Q: What surface of the target does the binder cover? The target is a putative URI-domain endonuclease from the Bacteroidota/Chlorobiota group, possibly just one domain of it.

Target sequence: MKVPHTYITTNTYNKVIYTGVTSDIVKRVKQHKEKYYKGFSSRYNCDKLVFYREFPTMLEAIAFEKKLKAGNRKNKEKLINEMNPEWKDLSEGWYE

Starting minibinder: QSRNMSPAERRRELRELRNDSRSLAQWMAKNARKIRRAENALRRAGGEEAEALADELEDLQAFQQDAEDFQELIDEDEAEARQ

Computed backbone of the complex, before any changes:
Amino acid sequence: MKVPHTYITTNTYNKVIYTGVTSDIVKRVKQHKEKYYKGFSSRYNCDKLVFYREFPTMLEAIAFEKKLKAGNRKNKEKLINEMNPEWKDLSEGWYE
Amino acid sequence: QSRNMSPAERRRELRELRNDSRSLAQWMAKNARKIRRAENALRRAGGEEAEALADELEDLQAFQQDAEDFQELIDEDEAEARQ
Repeated sequence: MKVPHTYITTNTYNKVIYTGVTSDIVKRVKQHKEKYYKGFSSRYNCDKLVFYREFPTMLEAIAFEKKLKAGNRKNKEKLINEMNPEWKDLSEGWYE
Repeated sequence: QSRNMSPAERRRELRELRNDSRSLAQWMAKNARKIRRAENALRRAGGEEAEALADELEDLQAFQQDAEDFQELIDEDEAEARQ
């Protein structure tokens, strides 16, 4: 079943922000945590989920993702701080 | 956000970014070959095999998009470090 989301992940230092879109947020976040891109510096290991938002369609989720990617870091930080001011991993407990 | 970096720190930062970019490009090339192989196999497949290949292809394409997005982030960081 597709459930469109736009999401934001970051590294353990909260420095690098990655914005994505998916129809299966649980599977997608697990893929980020499994480190498919081994050989990177830890700086780009963005496996902490700090924001996500559901949309009725993939088209709307993609439009929001593009808006975020066109914007600056402060715009993304504002969204994160409103939902998750402590920048906790919102996927905690998903993979027990 | 402005950063004060010594010339040595800047050189090290740029070297690390180049290494990450090179590793990512190599990974992307390998993943692109996996995508092509899955696409070719899917054209010949039917039934449950075709469904499994389509799922695999979807994952490989998502990974390729991630890598492209990370390359853009590395390029932005490289441009900032050169300033």

A: The binder lays two helices across an aromatic patch formed by the target's strand residue Y18 and loop residues Y36, Y37, F40 and Y44. Around it lie the target's positively charged K27, R28, R43 and K69. All structures and binding effects here are model predictions, and experiments might show something different.

Q: What comes of E13→F, A62→S and F63→H in the binder? E13 forms a salt bridge with the target's R43, A62 grazes its R28, and F63 rests against its Q31 and Y36, with a backbone hydrogen bond to Y37.

A: Computed binding goes down sharply, and the variant cannot be placed reliably. Losing the salt bridge or the phenyl ring could be responsible, but the effects are inseparable.

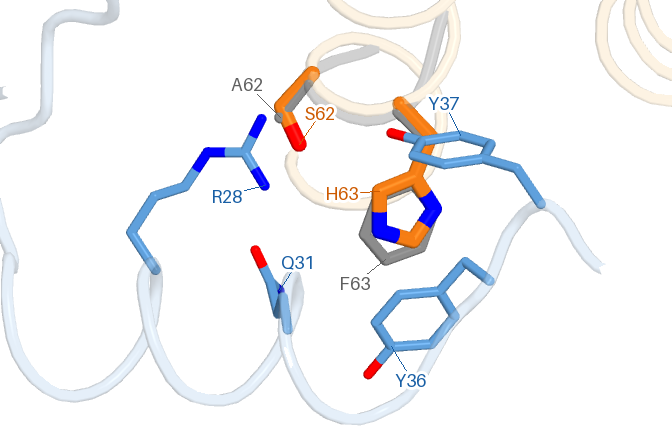
F63→H and A62→S, overlaid on the earlier pose near target R28, Q31, Y36 and Y37, with old side chains gray, new ones orange and target residues blue. Dashes in these pictures mark polar contacts in a single prediction; the description keeps to bonds found in a majority of the models.

Q: And D20→Q, in the first helix? The aspartate hydrogen-bonds to the side chain and backbone of target S41 and lies against S41 and Y44.

A: This variant ranks higher and becomes the baseline. Glutamine keeps those hydrogen bonds and the Y44 contact. Binder L24 gains a backbone hydrogen bond to target Y37 and binder F70 reaches Y44, while binder F63, D66 and F70 lose contacts with Y37. A longer, neutral side chain may sit more comfortably beside this aromatic loop.

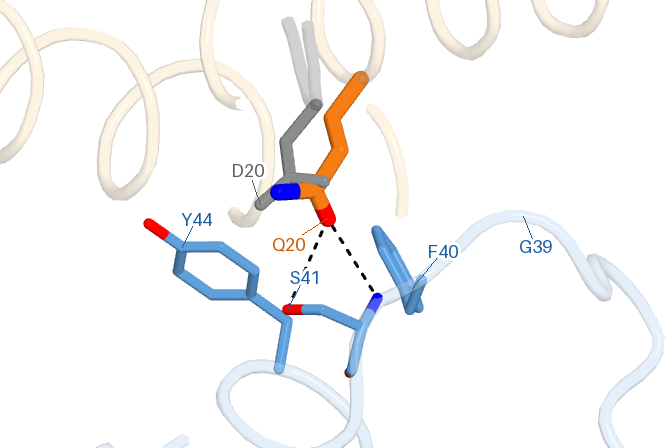
D20→Q with target G39, F40, S41 and Y44.

Q: In the second helix, D69 touches and hydrogen-bonds to target Y18 and pairs with target K69. What does D69→T do?

A: It is predicted to impair binding. Threonine still touches Y18 but loses the hydrogen bond and salt bridge, which probably explains the cost.

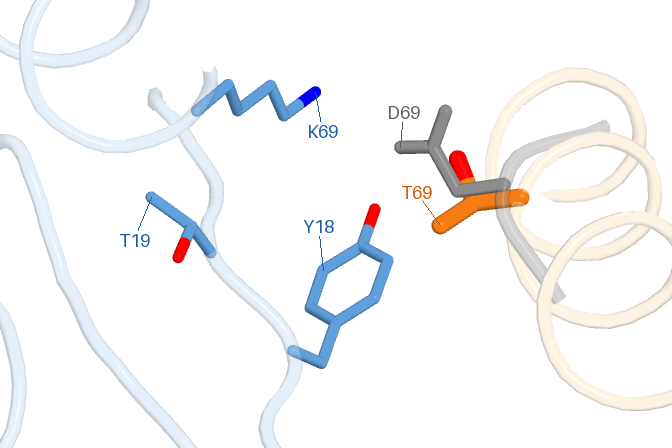
D69→T with target Y18, T19 and K69.

Q: How about F63→E, replacing the ring that lies against target Q31 and Y36?

A: It ranks far lower, with no dependable pose. A carboxylate is presumably a poor substitute for a broad nonpolar face beside a tyrosine.

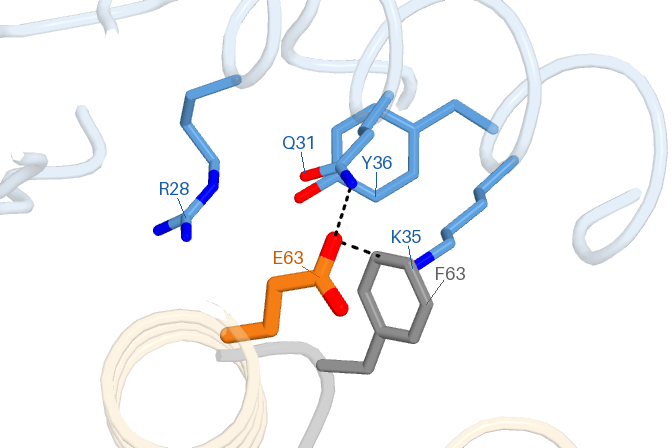
F63→E with target R28, Q31, K35 and Y36.

Q: Suppose R10→K, F63→L and D69→T come together. R10 has no lasting target contact, F63 meets target Q31 and Y36, and D69 meets target Y18 and K69.

A: Computed binding goes down steeply, and the binder's placement is uncertain. D69→T is already unfavorable alone, though the others may add to the loss.

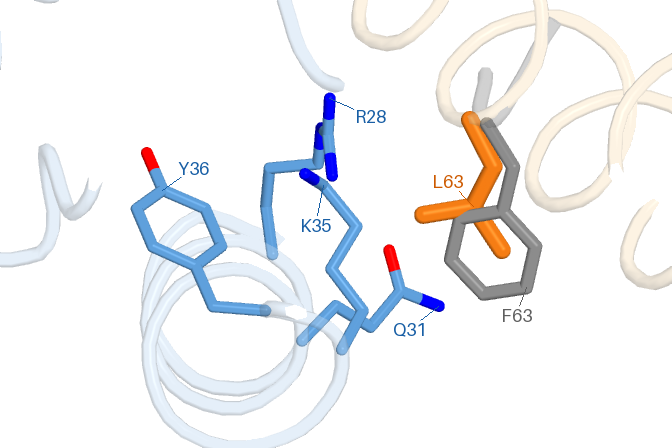
F63→L with target R28, Q31, K35 and Y36.

Q: What about W27→F, Q65→R and I74→V? W27 sits against target Y36 and Y37, Q65 has no steady partner, and I74 touches target Y44.

A: Together they are predicted to improve binding, and all three enter the baseline. Binder F27 and V74 keep the same partners, and R65 brushes target Y18. Binder Q20 adds hydrogen bonds to target Y37 and the G39 backbone and meets F40, while D69 loses its hydrogen bond to Y18. Smaller side chains may let the helices settle against the loop, but no substitution can be credited individually.

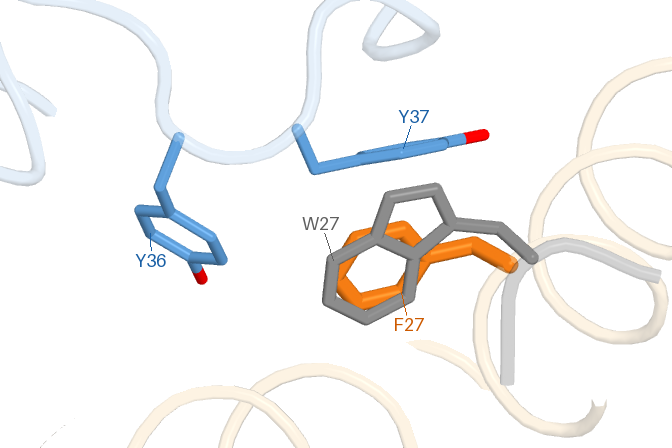
W27→F with target Y36 and Y37.

Q: Take E16→Y, S23→D and D69→T. E16 has no stable contact, binder S23 hydrogen-bonds to target Y37, and D69 touches target Y18 and pairs with K69, close to the like-charged E65.

A: The variant ranks much lower. The new tyrosine reaches target S41, R43 and Y44, but binder D23 has no steady partner and T69 keeps only Y18. Binder Q20 and L24 also lose their hydrogen bonds to Y37. The added contacts apparently cannot offset these losses.

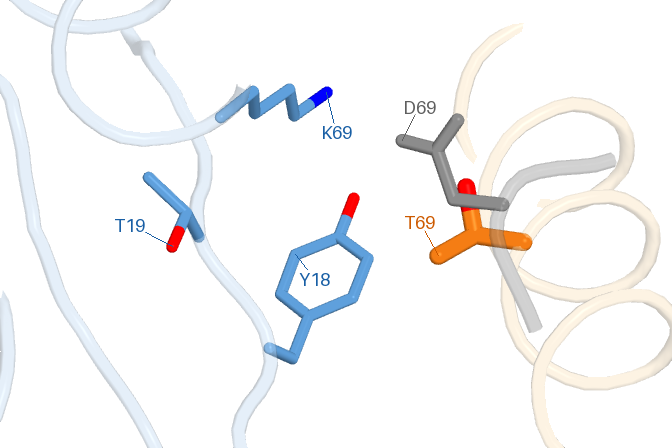
D69→T with target Y18, T19 and K69.

Q: Does keeping the charge matter, as in D69→E? The aspartate lies against target Y18, near both K69 and E65.

A: Computed binding goes down sharply, and no trustworthy pose emerges. Charge alone seems insufficient. The extra length might bring the carboxylate too near the target's E65, though that is conjecture.

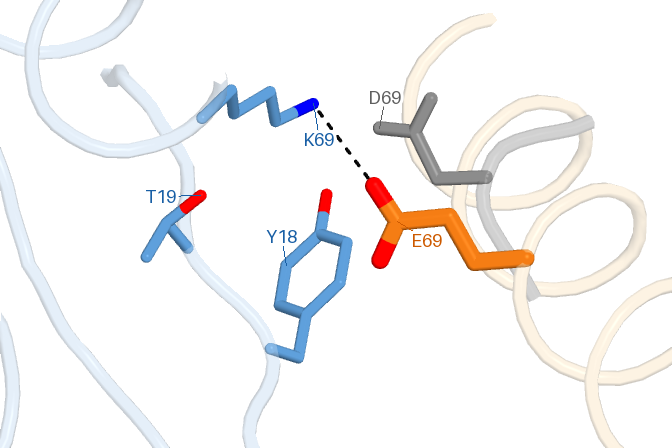
D69→E with target Y18, T19 and K69.

Q: What happens with Q20→I, F63→Y and R65→K? Q20 hydrogen-bonds to target Y37, G39 and S41 and touches F40 and Y44. F63 meets target Q31 and Y36, and R65 skims Y18.

A: The combination ranks lower. Binder Y63 keeps its partners and adds a hydrogen bond to Q31, while binder K65 pairs with target E65 but approaches the like-charged K69. Isoleucine retains only Y44, so the lost glutamine hydrogen bonds are a plausible cause.

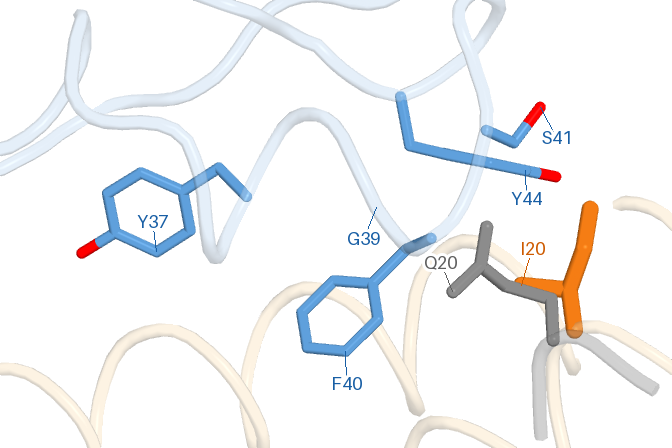
Q20→I with target Y37, G39, F40, S41 and Y44.

Q: And F63→L by itself, where the ring contacts target Q31 and Y36?

A: It is predicted to impair binding greatly. Leucine touches target K35 instead, and binder Q20, S23 and L24 all lose their hydrogen bonds to target Y37. This suggests the ring helps position the other helix too, something hydrophobicity alone does not achieve.

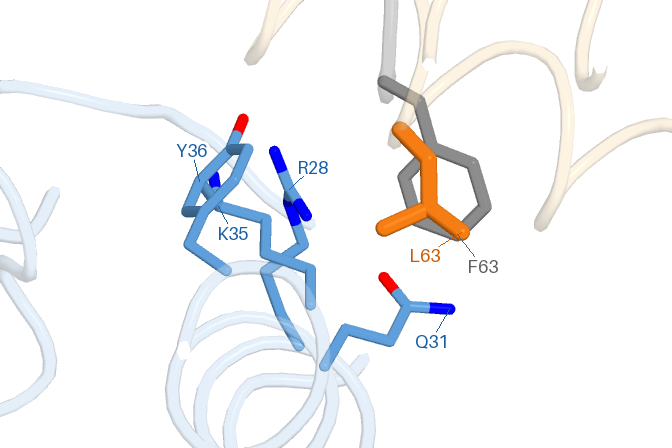
F63→L with target R28, Q31, K35 and Y36.

Q: Binder D55 makes no persistent contact with the target. How does D55→E fare?

A: It ranks far lower, and the complex has no reliable arrangement. The contacts do not explain this.

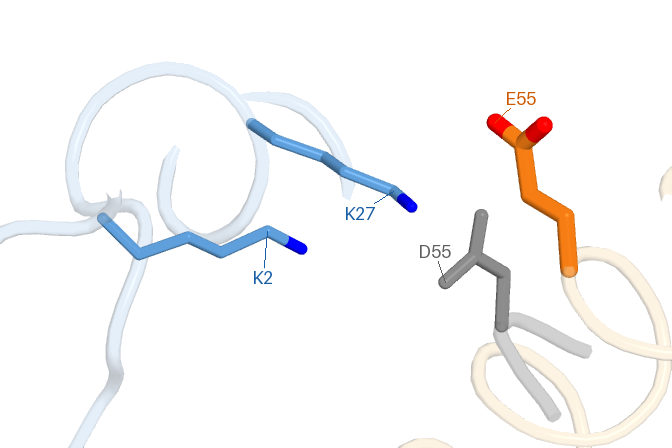
D55→E with target K2 and K27.

Q: Consider Q20→I, D69→T and F70→P. Q20 bonds to the target's loop from Y37 to S41, D69 meets its Y18 and K69, and F70 nestles among its Y18, F40, Y44 and C46.

A: Computed binding goes down heavily, leaving the pose unresolved. Proline removes the ring and is likely to distort the helix, but the accompanying substitutions also strip away polar groups.

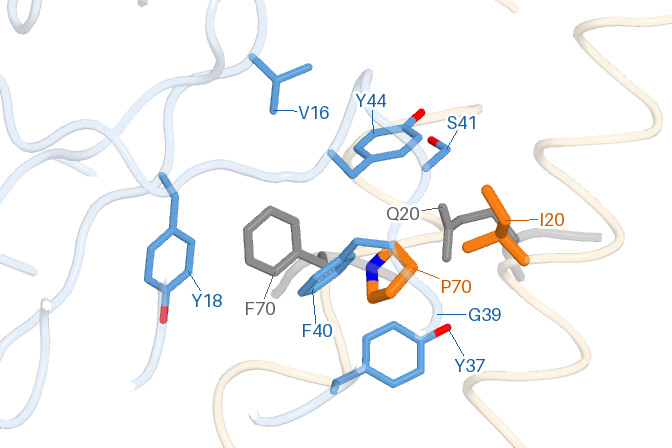
Q20→I and F70→P, overlaid on the earlier pose near target V16, Y18, Y37, G39, F40, S41 and Y44.

Q: What does S23→D do alone, given the binder serine's hydrogen bond to target Y37?

A: It is predicted to impair binding. The aspartate bonds to Y37 only through backbone, so a small neutral hydroxyl probably suits this spot better than a charge.

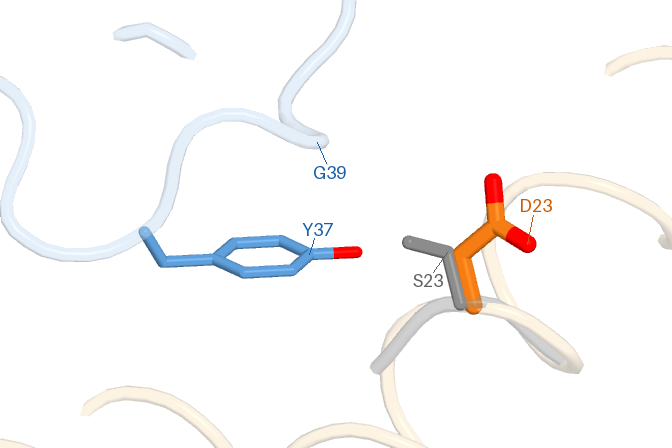
S23→D with target Y37 and G39.

Q: How do R65→N, F70→M and V74→F turn out? R65 lightly contacts target Y18, F70 sits among target Y18, F40, Y44 and C46, and V74 touches Y44.

A: They rank much lower, without a credible pose. Methionine may fill the aromatic site poorly, or phenylalanine may crowd Y44, but neither is isolated.

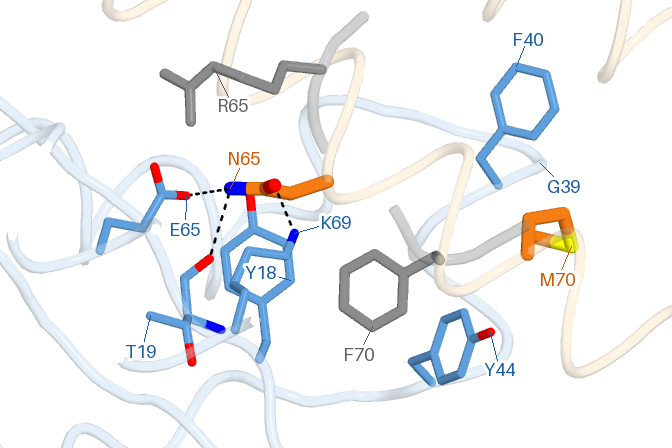
F70→M and R65→N with target Y18, T19, G39, F40, Y44, E65 and K69.

Q: And S23→V, R65→A and L73→I? Binder S23 bonds to target Y37, R65 grazes target Y18, and L73 just reaches target V16, I17 and Y44.

A: Computed binding goes down a long way, and the binder's position is unclear. Valine lacks the hydroxyl, and both it and isoleucine are β-branched, which helices tend to disfavor. Either factor could contribute.

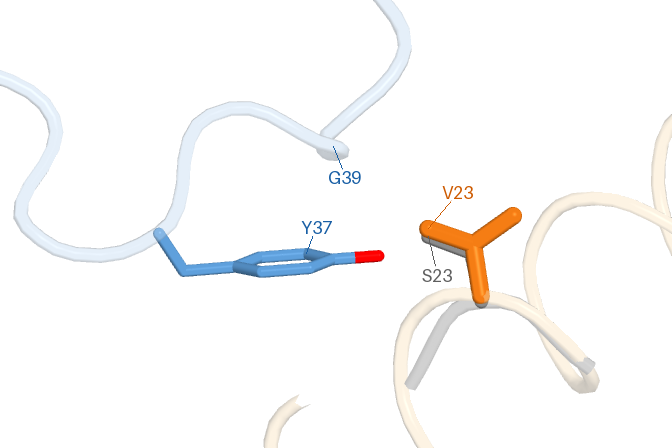
S23→V, overlaid on the earlier pose near target Y37 and G39.

Q: What of R3→A, Q20→I and R65→K? R3 is in a loop with no regular target contact, Q20 bonds to target Y37, G39 and S41, and R65 brushes target Y18.

A: This variant ranks far lower. Binder A3 has no steady partner, and K65 again pairs with target E65 near K69. Isoleucine lies against target F40, S41 and Y44 without hydrogen bonds, and binder S23 and L24 lose hold of Y37. Nonpolar contact seems not to replace that polar network.

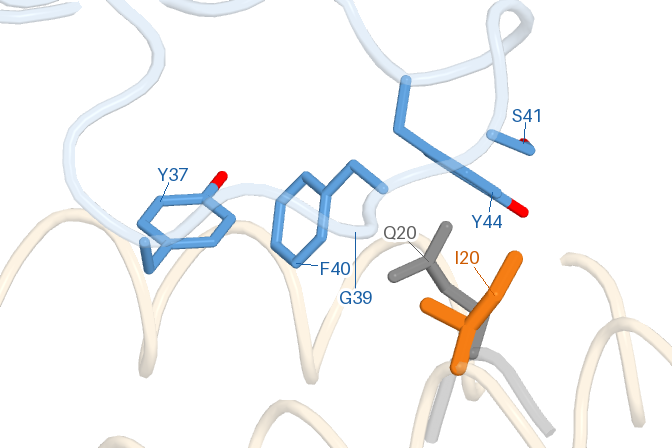
Q20→I with target Y37, G39, F40, S41 and Y44.

Q: What follows from S23→Y, F70→Y and D77→E? Binder S23 bonds to target Y37, F70 contacts target Y18, F40, Y44 and C46, and D77 pairs with target R43 and hydrogen-bonds to Y44.

A: They are predicted to impair binding severely. Binder Y23 spreads over target Y37, G39 and F40 and bonds to the K38 and G39 backbone, while E77 preserves the aspartate's polar links. However, Y70 trades Y44 and C46 for Y37, binder Q20 loses its bonds to Y37 and G39, and binder L17 leaves Y44. The bulkier residues may disturb the existing fit.

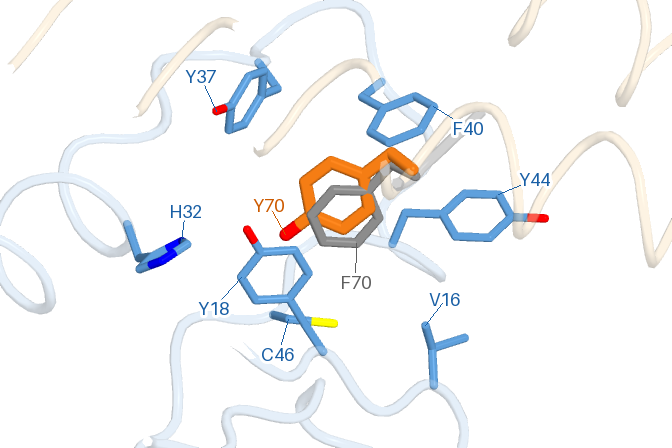
F70→Y with target V16, Y18, H32, Y37, F40, Y44 and C46.

Q: Which design is best overall?

A: The baseline carrying D20→Q, W27→F, Q65→R and I74→V. It ranks far higher than the start, and its interface is predicted with confidence.

Final sequence: QSRNMSPAERRRELRELRNQSRSLAQFMAKNARKIRRAENALRRAGGEEAEALADELEDLQAFQRDAEDFQELVDEDEAEARQ

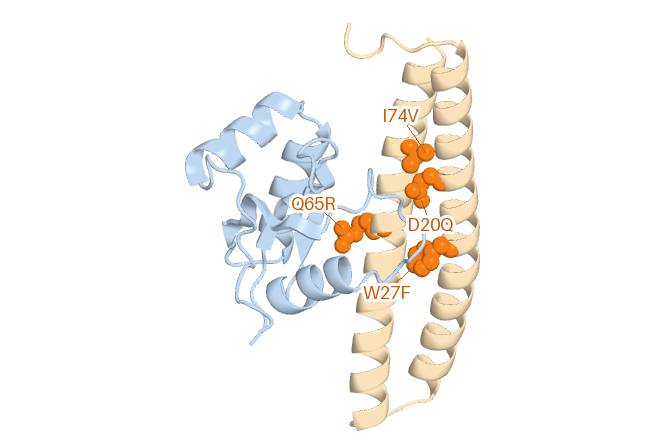
The final complex, with the target pale blue, the binder pale orange and side chains that differ from the start as orange spheres.

Q: So what does this target want from a binder?

A: The predictions favor phenylalanine at binder position 63, against target Q31 and Y36, and at 70, among target Y18, F40, Y44 and C46, although 70 changes only in combinations. Binder L17, L24, F27 and V74 complete the nonpolar cover. Neutral hydrogen-bonding residues, Q20 and S23, suit the target's loop from Y37 to S41.

Binder acids meet the positive rim: E13 and D77 with target R43, E58 with K2, D59 with K27, D66 with R28 and D69 with K69. Of these pairings, only the one at 69 is probed alone, and aspartate is preferred to threonine or glutamate.

The predictions argue against removing the ring at 63, putting aspartate at 23 and, less directly, using isoleucine at 20. Even conservative substitutions such as D55→E and D69→E can carry a large computed cost.